Side chains at the interface of a minibinder and a Saccharospirillum histidine kinase

A leucine in a surface loop was the landmark of this site on a histidine kinase from Saccharospirillum. A tyrosine and a run of aspartates followed it in the loop, and a nearby helix offered a largely nonpolar face.

The target, possibly a single domain of the protein, had this sequence: MKSINRDTLEDWLAEKDIRYYLCKDCDGLHLSETEENIGVLESRLLLESGLVIVSTELSVRPSAVLPLHGSMQLINFDNPLVKVGLSLYDDDVPRLVISGALPTNGLEADYFIQYLEQVLSATRLVLDHATQMDVLLLDELERDTPDGDALH

The starting design was a 66-residue minibinder: HKRRMMSRANRIELDELMSRLVDFHEHGGPADEIFATLDRFAEITKNSPALQESAGEEYAYFRAQQ

Here is the predicted structure of the unmutated complex.
């Protein structure tokens, strides 16, 4: 019998020098390197119901909800290793969620790391696509607003 | 936790409304059906400031089409 818990995941990440930090508000391990990408609100490893879940959440402009909804089937067909969807909230901005899940039963370190790297690679392709679609809600920072946009 | 997901019933209906609105963007449709769809979208998202902003932009878009 092999029991995978948060300490197990922490050990595996540390062994491969994958940077992470703990979340005060959740039971997840935040993947620091992925979170450094512009547009990423959070990227986490979670343990739920016999699954390891890799979940990355992008901040989406409210005006982009319909274009993303219309493109969702194509995005998912093009990225078979992950699920991509809109999470809609009563009191927060919409998020584009990119996730993959792996059963914990029989899971070993080498397979986990290979899976994680492939999911994060697929996540990066979706992030690049979202950036090209101009759907991301970039925080107050980075709006290299050209000429007339500053009036907003 | 701080975020509240929409109920399953609302998410299902919202998905249908969004699919109809996407179709109206692509193919057009009768004005009364478009605005009834928008009215319902705005109603079920009334507690979401972000989705209300999306609704407002859709109203502006479709009003300009008229």
């Amino acid at each position: 019998m092999k029991s995978i818990n948060r300490d197990t995941l922490e050990d595996w990440l540390a062994e491969k020098d994958i940077r992470y930090y703990l979340c005060k508000d959740c039971d997840g391990l935040h993947l620091s390197e992925t979170e450094e990408n512009i547009g990423v609100l959070e990227s986490r490893l979670l343990l739920e119901s016999g699954l390891v879940i890799v979940s990355t959440e992008l901040s989406v402009r409210p005006s982009a909800v319909l274009p993303l909804h219309g493109s969702m089937q194509l995005i998912n067909f093009d990225n078979p290793l992950v699920k991509v969807g809109l999470s809609l909230y009563d009191d927060d901005v919409p998020r584009l969620v990119i996730s993959g899940a792996l059963p914990t039963n029989g899971l070993e370190a080498d397979y986990f790391i290979q899976y994680l790297e492939q999911v994060l690679s697929a996540t990066r392709l979706v992030l690049d696509h979202a950036t090209q679609m101009d759907v991301l809600l970039l925080d107050e920072l980075e709006r290299d607003t050209p000429d007339g946009d500053a009036l907003h | 936790h701080k975020r509240r997901m929409m109920s399953r019933a609302n998410r299902i209906e919202l998905d249908e409304l969004m699919s109809r609105l996407v179709d109206f963007h692509e193919h057009g449709g009768p004005a009364d059906e478009i605005f009834a769809t928008l009215d319902r979208f705005a109603e079920i998202t009334k507690n979401s400031p972000a989705l209300q902003e999306s609704a407002g932009e859709e109203y502006a878009y479709f009003r300009a089409q008229q």

All structures and outcomes here were computed, and none was tested by experiment.

The first design put asparagine in place of Arg4, histidine in place of Leu14 and isoleucine in place of Met18. Arg4, in the binder's opening loop, had made a backbone hydrogen bond with target Asp90. In the binder's first helix, Leu14 had rested on target Leu88, and Met18 on target Leu66 and His69. Predicted binding was much weaker. The binder could not be placed reliably, perhaps because nonpolar packing was disturbed, though no one mutation could be blamed.

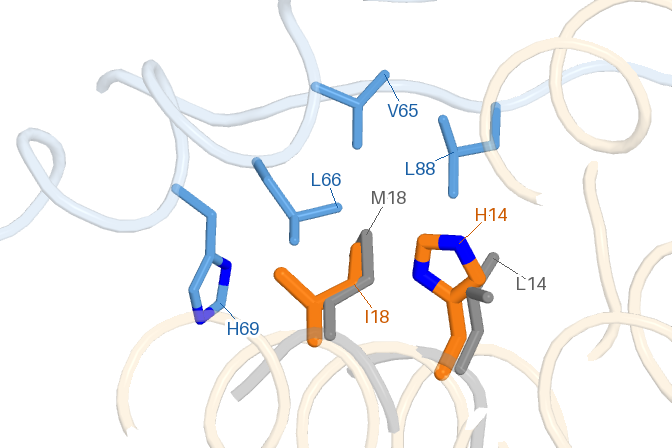
Isoleucine in place of Met18 and histidine in place of Leu14, with old side chains gray, new ones orange, and target Val65, Leu66, His69 and Leu88 blue. Dashes in these pictures mark polar contacts in a single prediction; a bond that most other predictions lack is treated as absent in the text.

Arginine in place of Ser19 changed a first-helix residue that had hydrogen bonded to target His69. The modelled interaction got weaker than that of the starting design. The arginine only grazed His69, suggesting that it was too long to make the same bond.

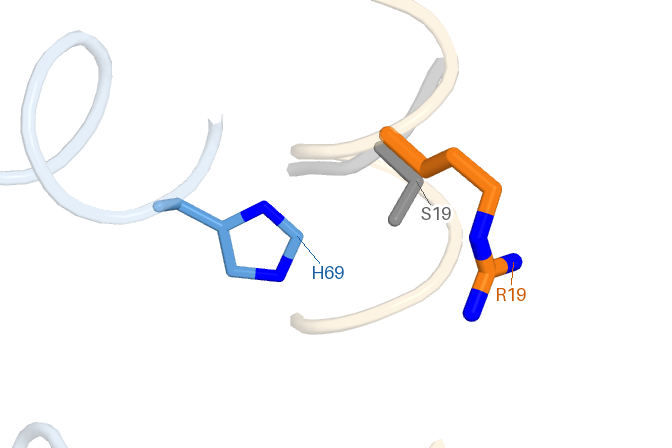
Arginine in place of Ser19, beside target His69.

Tyrosine in place of Arg3 altered the opening loop. The arginine had formed a salt bridge with target Glu42 and lain against Tyr89, Asp92 and Arg95, close to the positive charges of target Arg44 and Arg95. The mutation was expected to hurt. Tyrosine kept only the contact with Tyr89, so any relief from charge repulsion apparently did not cover what was lost.

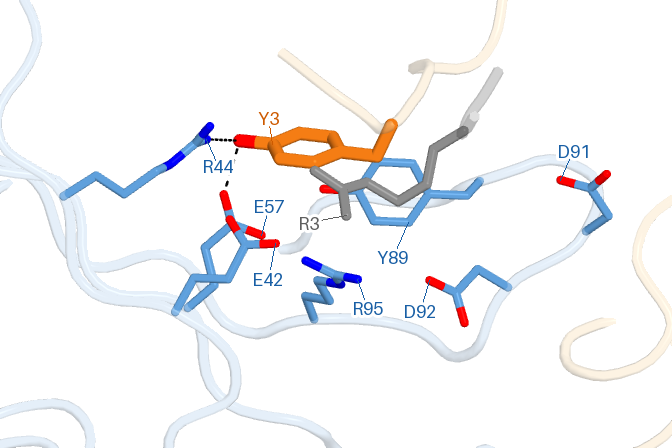
Tyrosine in place of Arg3, among target Glu42, Arg44, Tyr89, Asp92 and Arg95.

In the binder's third helix, alanine in place of Leu51 shortened a side chain that had touched target Val65 and Leu88. Predicted binding stayed about the same. Alanine still reached Leu88, while binder Pro49 gained contact with target Asp90, and binder Ala50 with target Val93 and Pro94. These gains may have balanced losses at binder Arg3 and Arg4. The mutation was not kept.

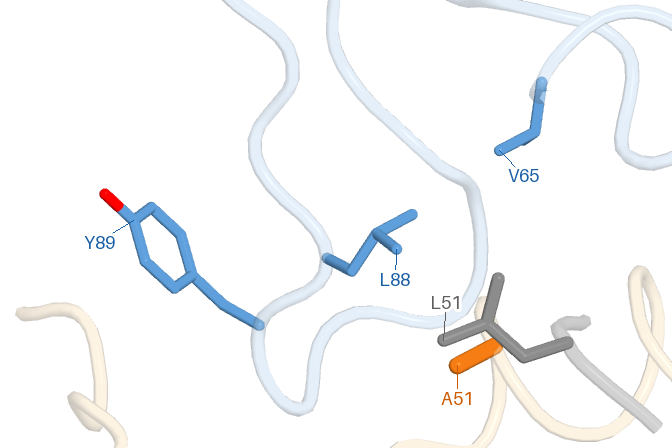
Alanine in place of Leu51, with target Val65, Leu88 and Tyr89.

The next design combined lysine in place of Arg3, aspartate in place of Ser48 and glutamate in place of Ala50. Arg3 had paired with target Glu42, the loop residue Ser48 had bonded to the backbone of target Tyr89 and touched Asp90, and Ala50 had sat against target Pro62. Together they were predicted to impair binding severely. No dependable bound arrangement emerged. New negative charges near the target's aspartate-rich loop were a plausible cause, but were not tested separately.

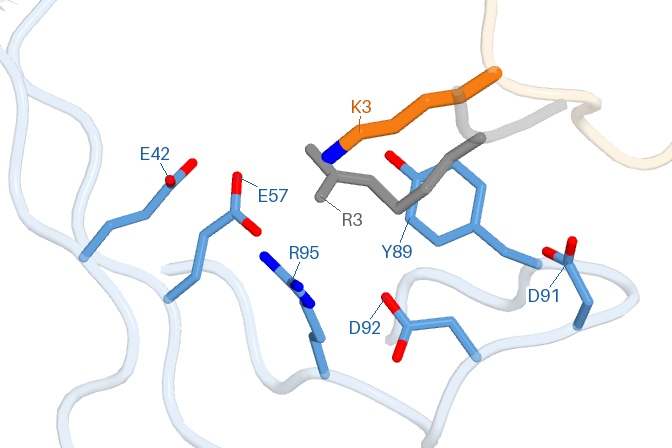
Lysine in place of Arg3, with target Glu42, Tyr89, Asp92 and Arg95.

Another design carried leucine in place of Arg3, isoleucine in place of Met6 and threonine in place of Asp15. Besides the Arg3 salt bridge, the old contacts included Met6, in the opening loop, against target Leu88 and Asp15, in the first helix, against target His69. The modelled interaction was essentially unchanged, and the starting design stayed. Leu3 touched target Tyr89 and Asp92, and Thr15 hardly reached His69. Ile6 lay against target Leu88 and Tyr89 and bonded backbone to backbone with Leu88, which may have offset the missing salt bridge.

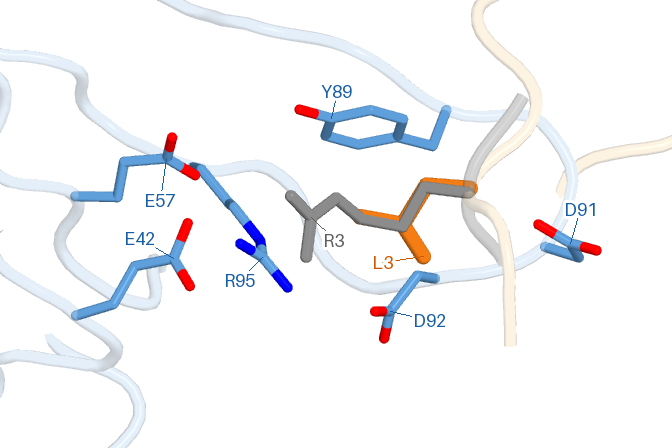
Leucine in place of Arg3, near target Glu42, Tyr89, Asp92 and Arg95.

Glutamine in place of Glu58 removed a charge from the third helix, where the glutamate had leaned on target Leu66. This was expected neither to help nor to hurt, and was not retained. Glutamine held the same contact, which suggested that shape mattered more than charge there. Elsewhere, binder Met6 and Ser19 gained hydrogen bonds involving the backbone, while binder Val22 lost touch with Leu66.

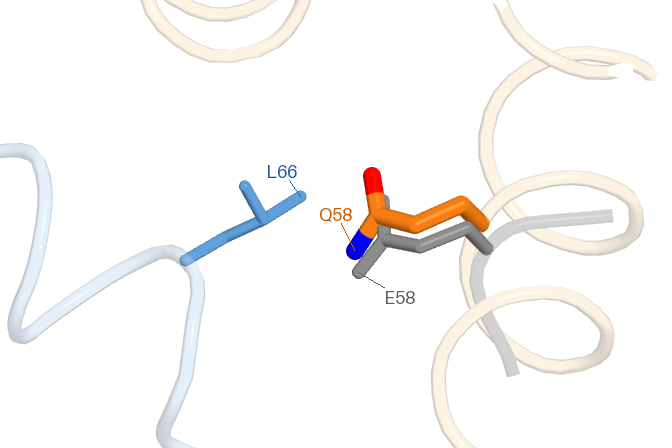
Glutamine in place of Glu58, beside target Leu66.

Asparagine in place of Ser19 again changed the hydrogen-bond partner of target His69. The design was predicted to bind about as tightly as the start and did not replace it. Asparagine preserved the bond, and the backbone of binder Arg4 gained one to target Asp91. Given the arginine result, position 19 seemed to suit a short polar side chain.

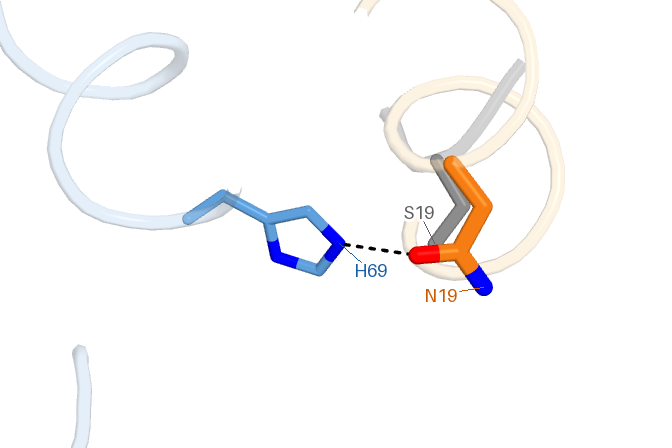
Asparagine in place of Ser19, next to target His69.

Glutamine in place of Met18 put an amide where methionine had lain across target Leu66 and His69. The modelled interaction became far weaker, and the binder's position on the target was uncertain. The two side chains are similar in size, so the likely problem was burying a polar group against a nonpolar surface. The earlier isoleucine was nonpolar but differently shaped, and had come with other mutations.

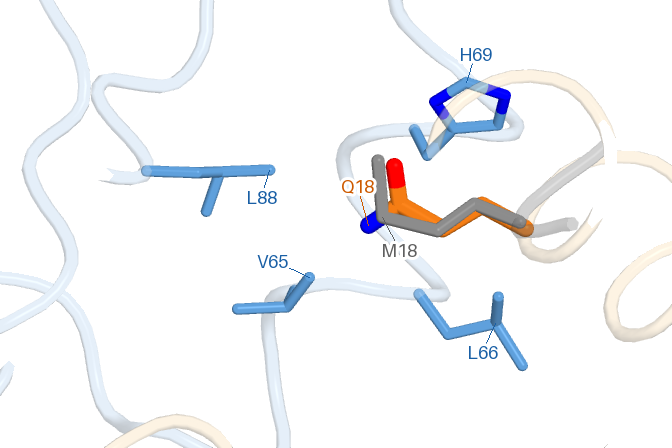
Glutamine in place of Met18, with target Val65, Leu66, His69 and Leu88.

Glycine in place of Pro49 changed the beginning of the third helix, where proline had only brushed target Asp90. This design was predicted to bind more tightly and became the best design so far. Glycine itself added no contact. Binder Met6, however, gained a backbone bond with target Leu88, and binder Arg11 reached both Leu88 and the backbone of target Leu86, while binder Leu51 left Leu88. The benefit may have come from a shift in how this particular binder sat.

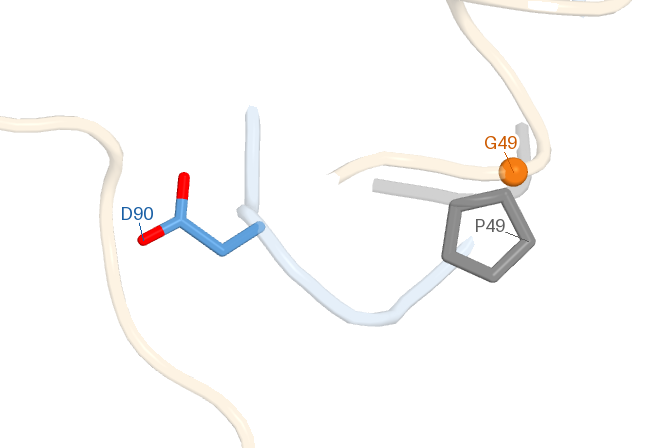
Glycine in place of Pro49, near target Asp90.

To the Gly49 design were added leucine in place of Ala50, phenylalanine in place of Leu51 and arginine in place of binder Glu57. These third-helix residues had touched target Pro62, Val65 and, faintly, Ser63, respectively. The combination was expected to hurt greatly. It gave no trustworthy complex, possibly because the larger side chains crowded the target helix.

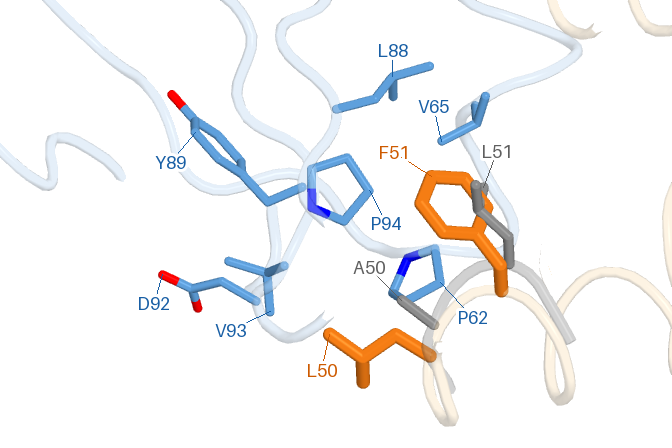
Leucine in place of Ala50 and phenylalanine in place of Leu51, with target Pro62, Val65, Leu88 and Pro94.

Methionine in place of Leu51 changed a residue that, in the best design so far, rested on target Val65. Predicted binding fell sharply. Methionine touched both Val65 and Leu88, and binder Ala50 reached target Pro94, but the contacts recently gained by binder Met6 and Arg11 disappeared. Since alanine had been tolerated in the starting design, a longer side chain here may have nudged other parts of the binder off the target loop.

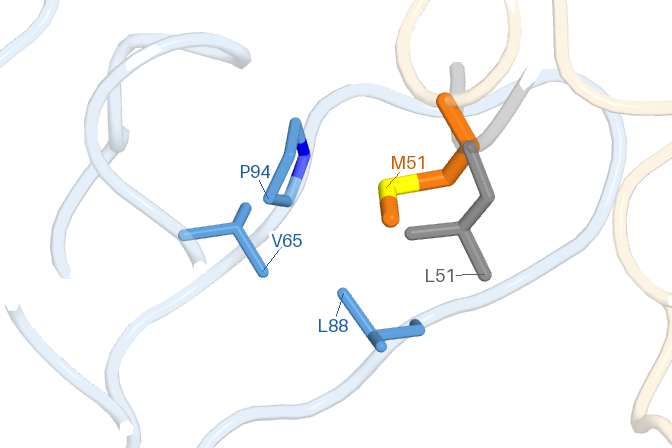
Methionine in place of Leu51, among target Val65, Leu88 and Pro94.

Tryptophan in place of Arg3 came next. In the Gly49 design, the arginine had lain against target Tyr89, Asp92 and Arg95 without its salt bridge. The mutation was predicted to impair binding greatly, and no reliable placement was found. Taken with the tyrosine and leucine designs, this suggested that bulky aromatic rings fitted the spot poorly.

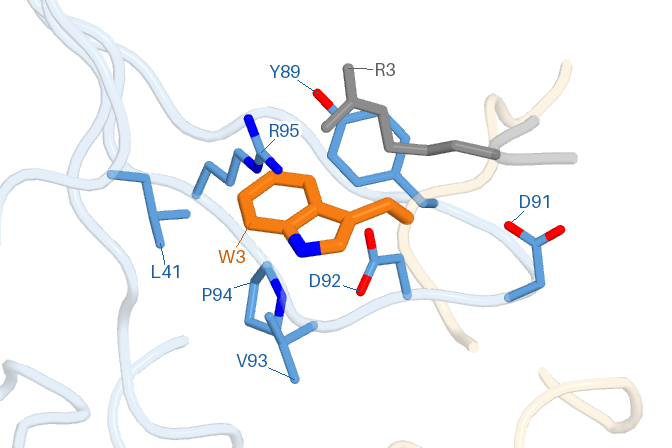
Tryptophan in place of Arg3, laid onto the earlier design's pose, with target Tyr89, Asp92 and Arg95.

A further design put valine in place of Met6, arginine in place of Glu26 and leucine in place of Ser54. Met6 had bonded through its backbone to target Leu88, Glu26 in the first helix had no lasting contact, and Ser54 in the third had skimmed target Pro62 and Ser63. The modelled interaction got stronger, and all three mutations were carried forward. Val6 kept the backbone bond and also pressed against Leu88, Arg26 hydrogen bonded to the backbone of target Gly70, and Leu54 covered target Pro62 and Val65. Among other shifts, binder Met18 reached Leu88, while binder Arg11 and Asp15 lost contacts. Fuller nonpolar packing and the new hydrogen bond were both plausible reasons, but could not be separated.

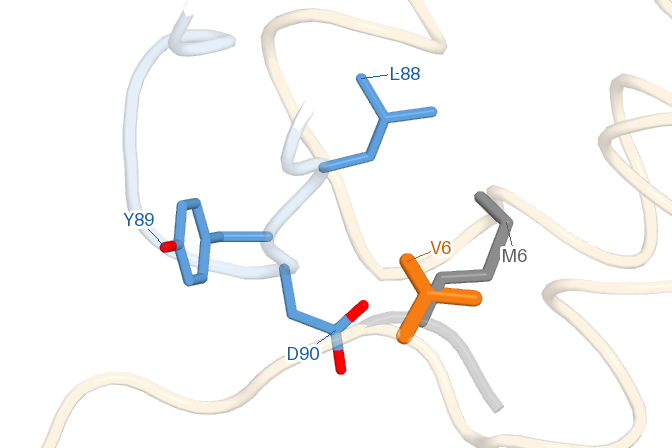
Valine in place of Met6, with target Leu88, Tyr89 and Asp90.

Proline in place of Gly49 then restored the starting residue at a position with no lasting target contact. It was predicted to improve binding, giving a new best design so far. Proline only grazed target Asp90, but binder Arg4 gained a backbone bond to target Asp91, binder Val6 reached target Tyr89, and binder Arg11 bonded again to target Leu86. Opposite swaps had thus each been favored, so the effect probably depended on the surrounding sequence and how it seated the binder.

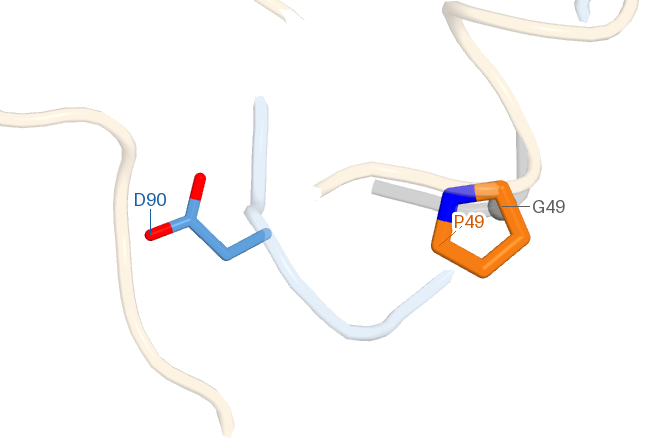
Proline in place of Gly49, near target Asp90.

Phenylalanine in place of Val6 enlarged a residue that had touched target Leu88 and Tyr89 and shared a backbone bond with Leu88. Expected binding hardly moved, and valine stayed. The ring extended its contacts to target Asp90, but the backbone bond was lost, apparently an even trade.

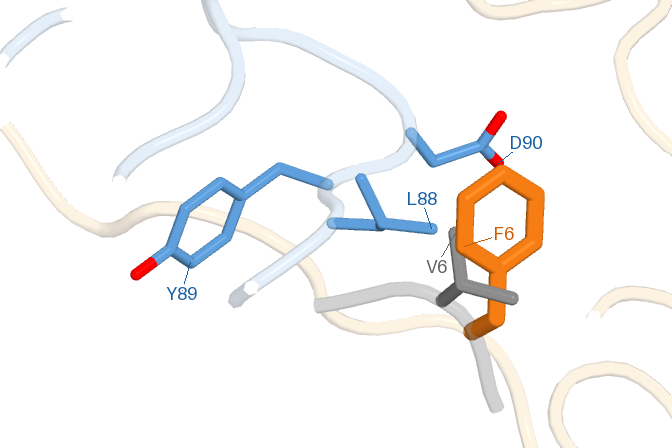
Phenylalanine in place of Val6, beside target Leu88, Tyr89 and Asp90.

Isoleucine in place of Val22 was combined with leucine in place of binder Glu57 and lysine in place of Glu58. Val22 had fitted against target Leu66 and Gly70, Glu57 had brushed target Ser63, and Glu58 had leaned on Leu66. This design was predicted to bind far more weakly. With no dependable complex, contacts could not explain the result, although crowding around Leu66 was one possibility.

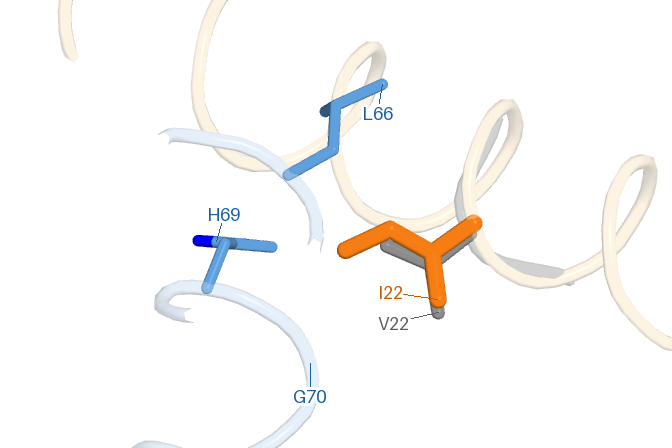
Isoleucine in place of Val22, laid onto the earlier design's pose, with target Leu66, His69 and Gly70.

The best design overall was the one with Pro49 restored. It differed from the start only by Val6, Arg26 and Leu54, and was predicted to bind far more tightly.

Its sequence was: HKRRMVSRANRIELDELMSRLVDFHRHGGPADEIFATLDRFAEITKNSPALQELAGEEYAYFRAQQ

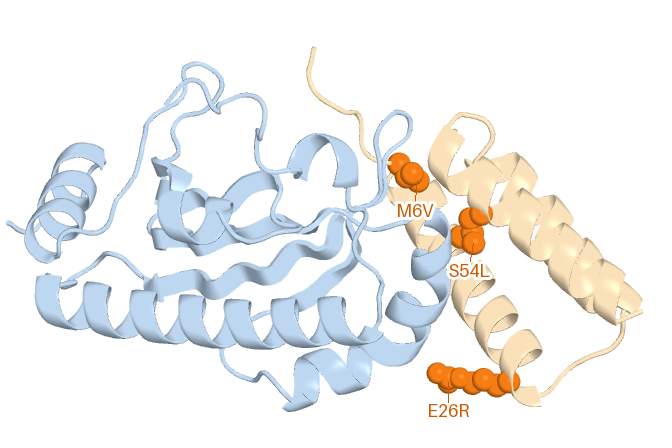
The whole final complex, with the target pale blue, the binder pale orange and the changed side chains Val6, Arg26 and Leu54 as orange spheres.

The predictions favored a binder that held the target's loop and helix together. Along the loop, from target Leu86 to Asp91, they favored hydrogen bonds from the backbone of binder residues 4 and 6 and from Arg11 and Ser48, with a nonpolar side chain at position 6. Binder Arg3 suited the charged edge, where it ended up paired with target Glu42 and Glu57, although leucine was tolerated alongside other mutations.

Against target Pro62, Val65 and Leu66, the favored design laid a nonpolar surface made of Met18, Leu21, Val22, Ala50 and Leu54. At its rim, a short polar residue at binder position 19 bonded to target His69, Arg26 reached target Gly70, and either glutamate or glutamine served at 58. The choice at 49 depended on context. The predictions argued against aromatic rings at 3, glutamine at 18, arginine at 19 and methionine at 51, and, less certainly, against acids at 48 and 50 or added bulk at 50 and 51 together.